# Changes to an antibody Fv against a GYF domain-containing protein

The target is a GYF domain-containing protein from Actinomycetota.

Target sequence, possibly one domain of the protein: MDEPARWYHLQGEDQHGPLDLDTMRRLVLHGTVRPDTYVWADGMPDWLPAGEVPAVTPPADLRGRLDHWR

Starting antibody Fv: VH: EVQLVESGGGLVQPGGSLRLSCAASGYTYRVNIDNWVRQAPGKGLEWVGMISVHDDETRYNQKFKDRFTISVDKSKNTLYLQMNSLRAEDTAVYYCARLPLLPGAEKKMYWGQGTLVTVSS VL: DIQMTQSPSSLSASVGDRVTITCRASKTIDDDLAWYQQKPGKAPKLLIYSASTLQSGVPSRFSGSGSGTDFTLTISSLQPEDFATYYCQQDTKDTSTFGQGTKVEIK

Backbone model:
Amino acid sequence: MDEPARWYHLQGEDQHGPLDLDTMRRLVLHGTVRPDTYVWADGMPDWLPAGEVPAVTPPADLRGRLDHWR
Amino acid sequence: EVQLVESGGGLVQPGGSLRLSCAASGYTYRVNIDNWVRQAPGKGLEWVGMISVHDDETRYNQKFKDRFTISVDKSKNTLYLQMNSLRAEDTAVYYCARLPLLPGAEKKMYWGQGTLVTVSS
Amino acid sequence: DIQMTQSPSSLSASVGDRVTITCRASKTIDDDLAWYQQKPGKAPKLLIYSASTLQSGVPSRFSGSGSGTDFTLTISSLQPEDFATYYCQQDTKDTSTFGQGTKVEIK
């Protein structure tokens, strides 16, 4: 099954989205979406921290080089 | 669904302090805006303040900022209102209200039943 | 803070009448406006959010309009169960404020 097409992230009270998955992943790489940033996509029952959502988690080879990730 | 129950109301002297509690039960959403709203007898609704539960940011009606403090204990799923330097005009029913923020769901506000605070000699 | 001025403070109307309640903000609030119904001894009930979006389960005779500073709640055909006090509320990102309320009495 493909990943959901519509994603949101929470910045304070503000919900940002819908965004496609590629855009979400770019926001993760740029530091806008951090491991503790809540994200949500179609089919999720509630928000989750981005660090707990595999679809938006940076590849393992990049995580050690991202200051804002874990 | 979410249920909210306020407690801690009662009779208090002017100048006194009181802490109200709002215990949430049922489904526990991760992202909520929790509010305190009061209503003096025979009067309208007055917003006291709010807390963004997931990031602990608070905002207050400036009328109350120096005397009232909103907090949440996430482990107990309980919202608090600490009221200090109470005055007769603070006599009111105090409501808690929870707004879960979920993009795929309709906006839904959950309310408690209210708890009466009476400030009198 | 943003002040919300409701009018009228009270009104009497007959079943079937069209009822209009207005709310004015002291500064623009775009469409960050909600309407609540409250019956005696009960917590408020959300009717309309974002100025014009009807909460599910709310009868279609209720409608909201306006943006910026001037807002209206309309009941197109008043029913006996609509006897209540109505409040507008602004809920911008900084603070929130209720109007003074409008008591609707049925003749």

All structures and binding effects here are computed predictions, not experimental measurements.

Step 1. H:Ser52 to Leu leaves predicted binding about the same. (H: and L: mark the antibody's heavy and light chains, each numbered sequentially; target residues have no prefix.) In CDR-H2, the serine makes no consistent contact with the target, while the longer leucine reaches Glu13 in a target loop. The added contact brings no clear benefit, so the starting design remains the baseline, the best design so far.

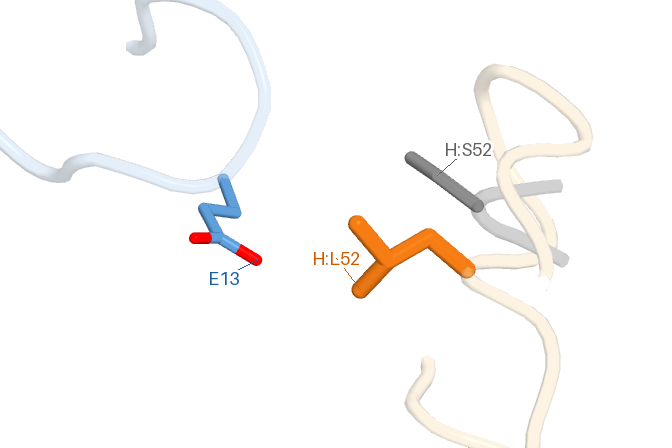
H:Ser52 to Leu beside target Glu13, with the old side chain in gray, the new one in orange and the target in blue. In every panel, a dashed line is a polar contact in that particular model; the description keeps to bonds found in a majority of the models.

Step 2. H:Leu102 to Gln is predicted to impair binding. This CDR-H3 leucine rests against target Asp46, whereas glutamine only grazes Gln15 and Trp47, and H:His54 also loses its packing against Leu10. A polar amide seems a poor substitute for a hydrophobic side chain here, and the leucine stays.

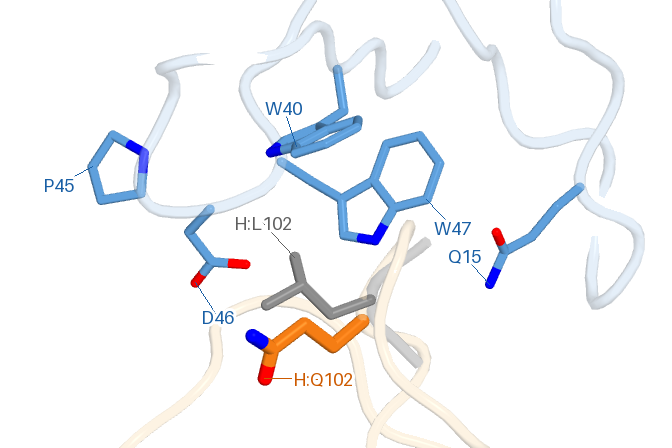
H:Leu102 to Gln, with target Gln15, Trp40, Pro45, Asp46 and Trp47.

Step 3. H:Arg30 to Trp together with H:Val31 to Ser gives a poorer predicted binder. In the baseline's CDR-H1, the arginine lies against target Tyr38 and Asp46 and hydrogen bonds to Asp46 through its backbone, while the valine touches Leu10, Tyr38 and Trp47. The variant cannot be placed reliably on the target, so its contacts are unknown. Neither change can be blamed alone, and both are dropped.

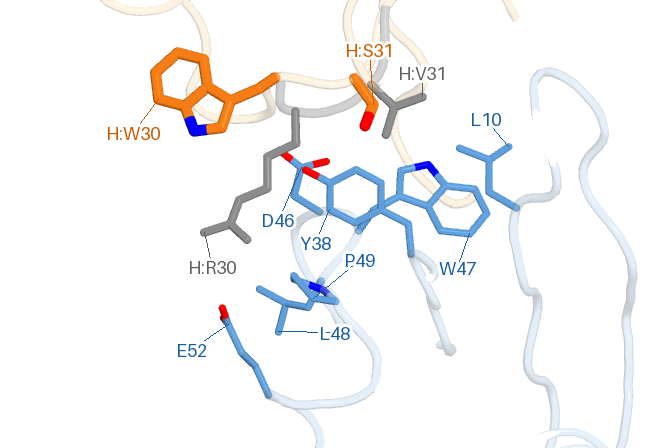
H:Arg30 to Trp and H:Val31 to Ser, overlaid on the baseline's pose, with target residues including Leu10, Tyr38, Asp46 and Trp47.

Step 4. With H:Arg59 to Ser and H:Gly104 to Tyr, predicted binding is weaker. The CDR-H2 arginine forms a salt bridge with target Glu13, and the CDR-H3 glycine just brushes Trp40. Serine cannot supply that charge, and tyrosine adds a large ring where there was no side chain. Either could be costly, but the variant's modelled position is too uncertain to tell. The baseline stands.

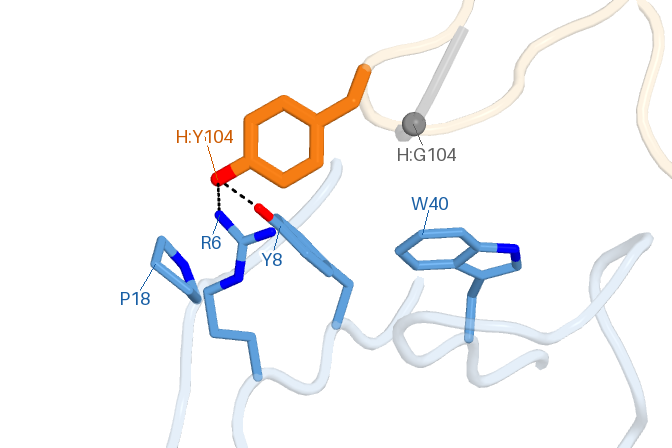
H:Gly104 to Tyr, with target Arg6, Tyr8, Pro18 and Trp40.

Step 5. The design carrying H:Tyr27 to Asn and H:Leu102 to Tyr is predicted to bind worse. Both original residues meet target Asp46, the CDR-H1 tyrosine by a hydrogen bond and the leucine by packing. Disturbing that loop's partners may explain the loss, although there is no dependable model of the new complex. Neither change is kept.

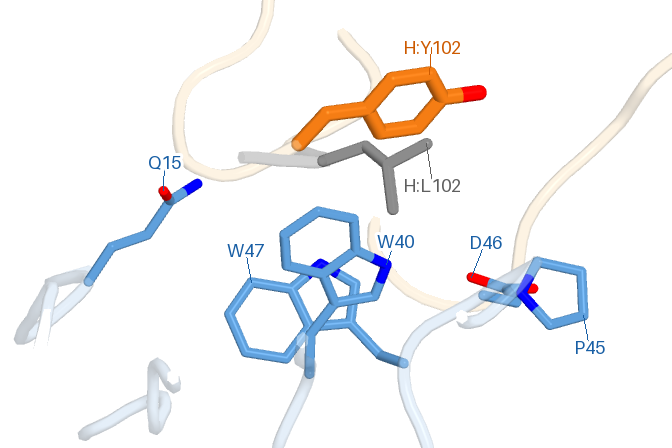
H:Leu102 to Tyr, with target Gln15, Trp40, Pro45, Asp46 and Trp47.

Step 6. H:Pro103 to Ile is predicted to impair binding. The proline, in CDR-H3, sits against the target's aromatic cluster of Tyr8, Trp40 and Trp47; with isoleucine, no trustworthy binding arrangement emerges. Proline packs well against aromatic faces and restricts its own backbone, so its shape and rigidity probably matter beyond simple hydrophobicity. It is retained.

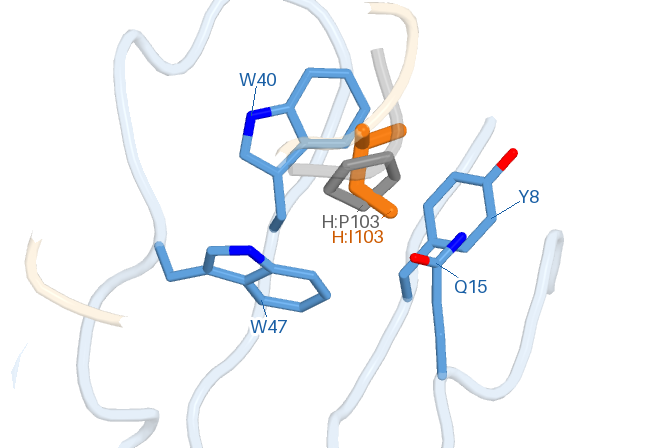
H:Pro103 to Ile, with target Tyr8, Gln15, Trp40 and Trp47.

Step 7. H:Val31 to Ala is predicted to improve binding. Valine contacts target Leu10, Tyr38 and Trp47, while alanine keeps only Tyr38, so the contacts alone do not explain the gain. One possibility is that the branched valine crowds this spot and a methyl group lets the neighbouring loops settle more comfortably. H:Ala31 enters the baseline.

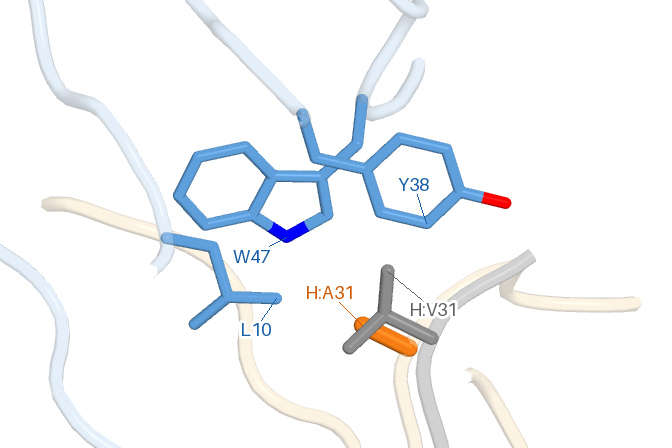
H:Val31 to Ala, with target Leu10, Tyr38 and Trp47.

Step 8. H:Ser52 to Leu, now made alongside H:Ala31, gives a better predicted binder. Where serine has no lasting contact, leucine lies against target Gly12 and Glu13. CDR-H3 gains packing too, with H:Leu102 reaching Trp40 and H:Pro103 reaching Gln15. The same change is neutral in step 1, which suggests that its value depends on the residue at heavy position 31. The baseline now carries both H:Ala31 and H:Leu52.

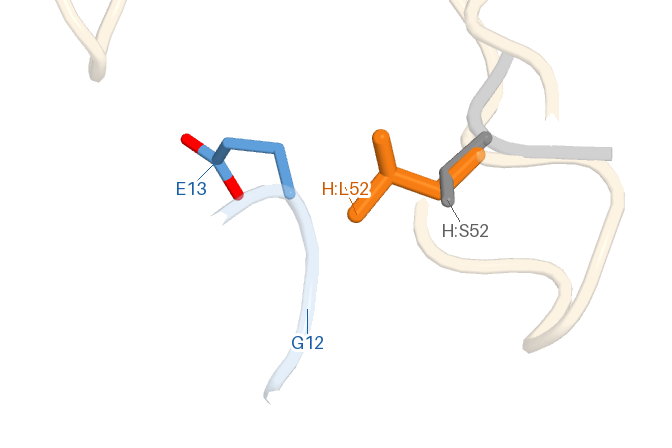
H:Ser52 to Leu, with target Gly12 and Glu13.

Step 9. With H:Leu52 to Met and H:Leu101 to Gln, predicted binding is much weaker. Methionine preserves the packing against target Gly12 and Glu13. In CDR-H3, glutamine keeps the backbone hydrogen bond to Trp47 and adds another to Gln15, but loses the leucine's packing against Glu13. Elsewhere, H:His54 gains packing with Gly12, and L:Lys93 with Glu13. These contacts do not account for so large a loss, though partly burying a polar amide might contribute. Both changes are discarded, their separate effects unknown.

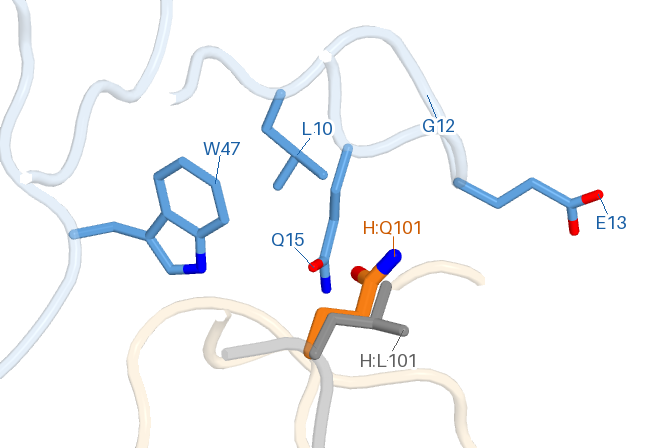
H:Leu101 to Gln, with target Leu10, Gly12, Glu13, Gln15 and Trp47.

Step 10. H:Leu99 to Arg makes no appreciable difference to predicted binding. Neither side chain at this CDR-H3 position engages the target consistently. Although the binding site includes acidic residues, a positive charge with no partner apparently adds little. The baseline keeps its leucine.

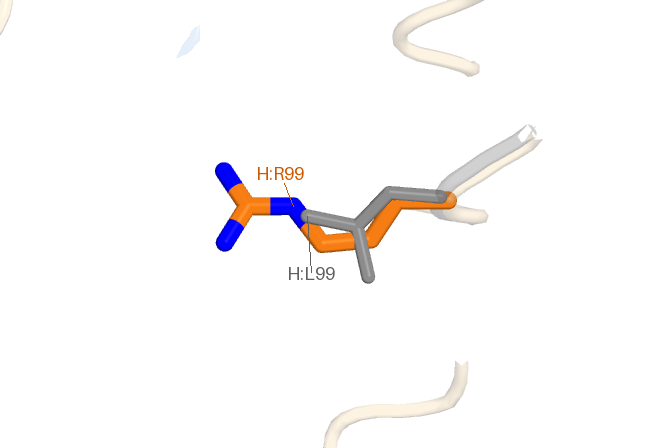
H:Leu99 to Arg, with no target residue near enough to be drawn.

Step 11. After H:Tyr29 to Phe, the design is predicted to bind about as well as the baseline. Either ring in this CDR-H1 position makes only glancing contact with target Asp46, so the tyrosine's hydroxyl appears to contribute little. The change is not carried forward.

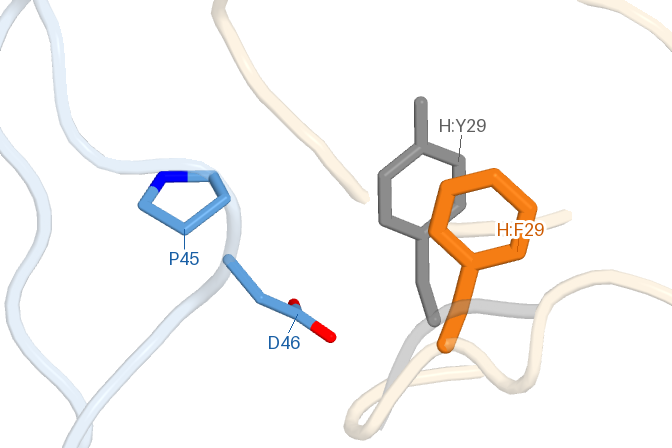
H:Tyr29 to Phe, with target Pro45 and Asp46.

Step 12. H:Lys107 to Tyr leaves predicted binding essentially unchanged. This CDR-H3 position has no persistent target contact before or after, which probably explains why a charged chain and an aromatic ring fare alike. The lysine stays.

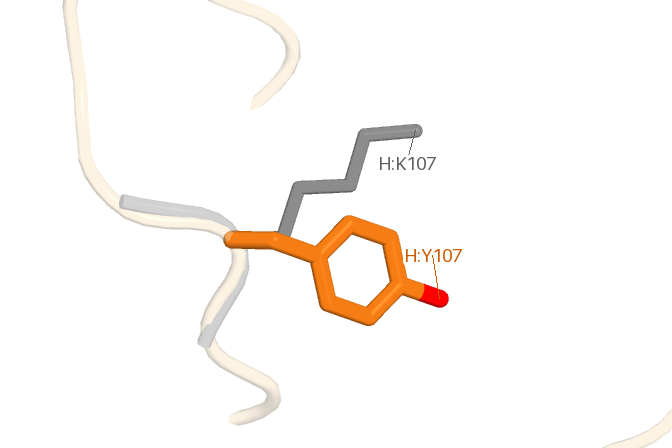
H:Lys107 to Tyr, with no target residue close enough to show.

Step 13. The design with H:Asp55 to Thr and H:Ala105 to Leu is predicted to bind more tightly. The CDR-H2 aspartate only skims target Gly12, and threonine makes no regular contact; in CDR-H3, neither alanine nor leucine holds on to the target. Direct contacts therefore leave the gain unexplained. Removing a negative charge near the acidic Glu13 could help, as could an effect of leucine on loop shape, but the two are not tested separately. Both join the baseline.

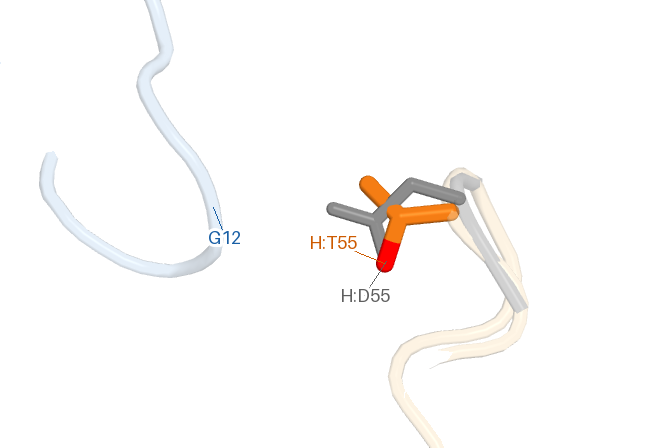
H:Asp55 to Thr, with target Gly12.

Step 14. H:Leu102 to Tyr, this time alone, gives a far poorer predicted binder. In the current baseline, the leucine fits against target Trp40, Asp46 and Trp47. Tyrosine instead lies against Pro45 and Asp46 and hydrogen bonds to the Pro45 backbone. H:His54 gains packing with Tyr38, but H:Leu52 loses it with Glu13 and H:Pro103 with Gln15. The larger ring seems not to fit beside the tryptophans, and a new hydrogen bond does not compensate. The baseline is unchanged.

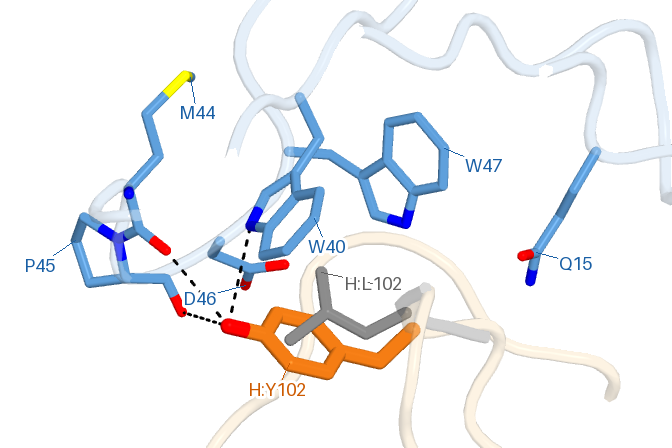
H:Leu102 to Tyr, with target Gln15, Trp40, Met44, Pro45, Asp46 and Trp47.

Step 15. H:Ile33 to Glu with H:Pro103 to Arg is predicted to impair binding severely. The CDR-H1 isoleucine packs against target Glu13, whereas glutamate scarcely reaches it and brings a like charge. Arginine retains the proline's partners, Tyr8, Gln15, Trp40 and Trp47. However, H:Leu102 loses its packing with Trp40 and Asp46, and H:Tyr29 with Asp46, while H:His54 gains Tyr38. Charge repulsion and a less rigid CDR-H3 are both plausible causes, and this step cannot separate them. Neither change is kept.

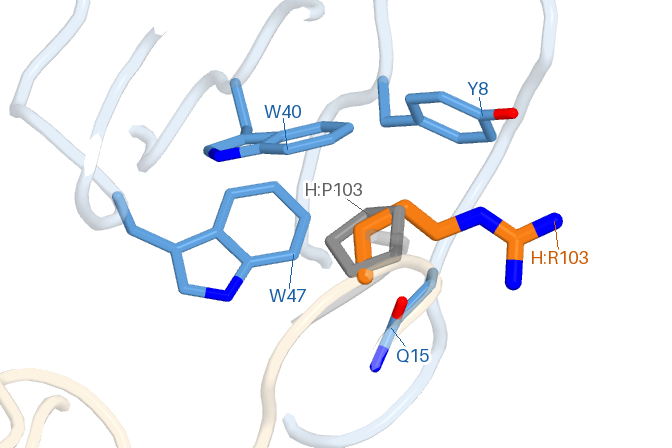
H:Pro103 to Arg, with target Tyr8, Gln15, Trp40 and Trp47.

Step 16. With H:Leu102 to Asp, the design is predicted to bind much more weakly. Packing against target Trp40, Asp46 and Trp47 gives way to a hydrogen bond from the new residue's backbone to Gln15. H:Tyr29 also loses its packing with Asp46, and H:Pro103 with Gln15. Aspartate is costly to strip of water and may be repelled by Asp46. Together with the glutamine and tyrosine results, this points to a need for a nonpolar side chain of moderate size, and leucine remains.

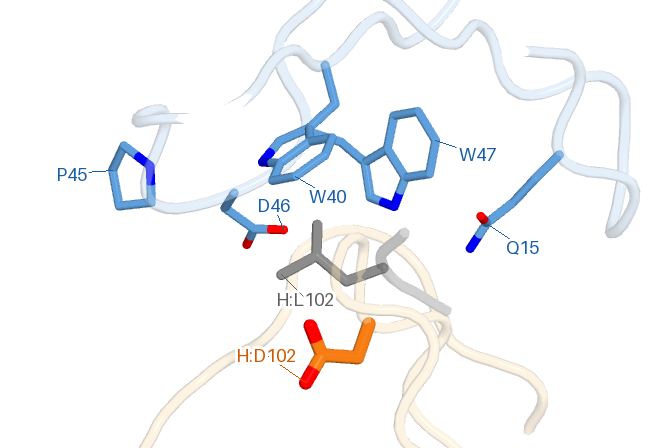
H:Leu102 to Asp, with target Gln15, Trp40, Pro45, Asp46 and Trp47.

Step 17. H:Leu101 to Phe yields a poorer predicted binder. Phenylalanine keeps the packing against target Glu13 and the backbone hydrogen bond to Trp47, and also reaches Leu10 and Gln15. Around it, H:Tyr27 gains a hydrogen bond to Asp46 and H:Thr55 meets Gly12, but packing is lost between H:Tyr29 and Asp46, H:Ile33 and Glu13, and H:Leu52 and Gly12. The bulkier ring may win its contacts at its neighbours' expense. The baseline keeps leucine.

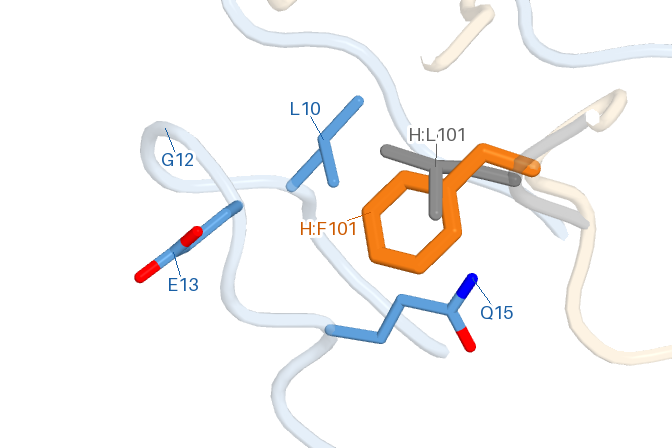
H:Leu101 to Phe, with target Leu10, Gly12, Glu13 and Gln15.

The best design overall is the baseline set in step 13, which carries H:Val31 to Ala, H:Ser52 to Leu, H:Asp55 to Thr and H:Ala105 to Leu. It is predicted to bind far better than the starting design, and its interface is modelled with confidence.

Final design: VH: EVQLVESGGGLVQPGGSLRLSCAASGYTYRANIDNWVRQAPGKGLEWVGMILVHTDETRYNQKFKDRFTISVDKSKNTLYLQMNSLRAEDTAVYYCARLPLLPGLEKKMYWGQGTLVTVSS VL: DIQMTQSPSSLSASVGDRVTITCRASKTIDDDLAWYQQKPGKAPKLLIYSASTLQSGVPSRFSGSGSGTDFTLTISSLQPEDFATYYCQQDTKDTSTFGQGTKVEIK

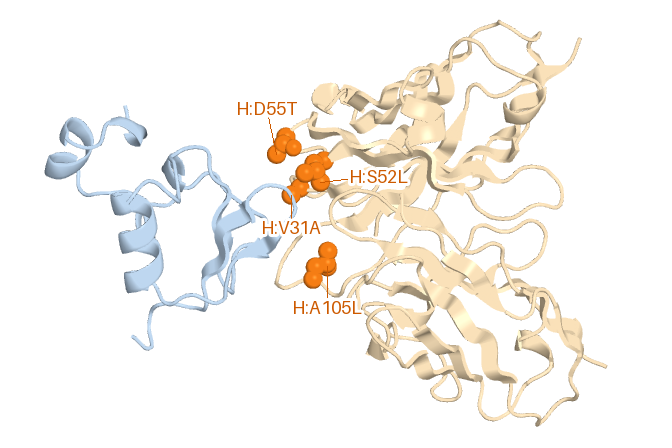
The whole final complex, with the target in pale blue, the antibody in pale orange and the side chains that differ from the start as orange spheres.

Against this target, the predictions favor a compact, nonpolar CDR-H3 segment. H:Pro103 meets target Tyr8, Gln15, Trp40 and Trp47; H:Leu102 fits against Trp40, Asp46 and Trp47; and H:Leu101 touches Glu13 while its backbone hydrogen bonds to Trp47. Every variant that alters this segment is a poorer predicted binder. In CDR-H1, the predictions prefer a small alanine to valine at position 31. Next to it, H:Arg30 lies against Tyr38 and Asp46 and hydrogen bonds to Asp46 and Trp47, while H:Tyr29 rests on Asp46.

Around the target's Gly12 and Glu13 loop, the favored design combines nonpolar packing from H:Ile33 and H:Leu52 with polar partners, the leucine's predicted benefit appearing only once H:Ala31 is present. H:His54 touches Leu10 and hydrogen bonds to the Gly12 backbone, while H:Arg59 and L:Lys93 form salt bridges with Glu13 and Asp14, respectively, though none of these polar contacts is tested alone. H:Thr55 and H:Leu105 are favored as a pair, without consistent contacts of their own.

The predictions argue against polar, acidic or bulky aromatic replacements for H:Leu102, a larger ring in place of H:Leu101, and giving up H:Pro103. More tentatively, they discourage acidic side chains near Glu13, although the best design still has H:Glu57 there. They favor preserving the fit of the whole interface over adding contacts at any one residue.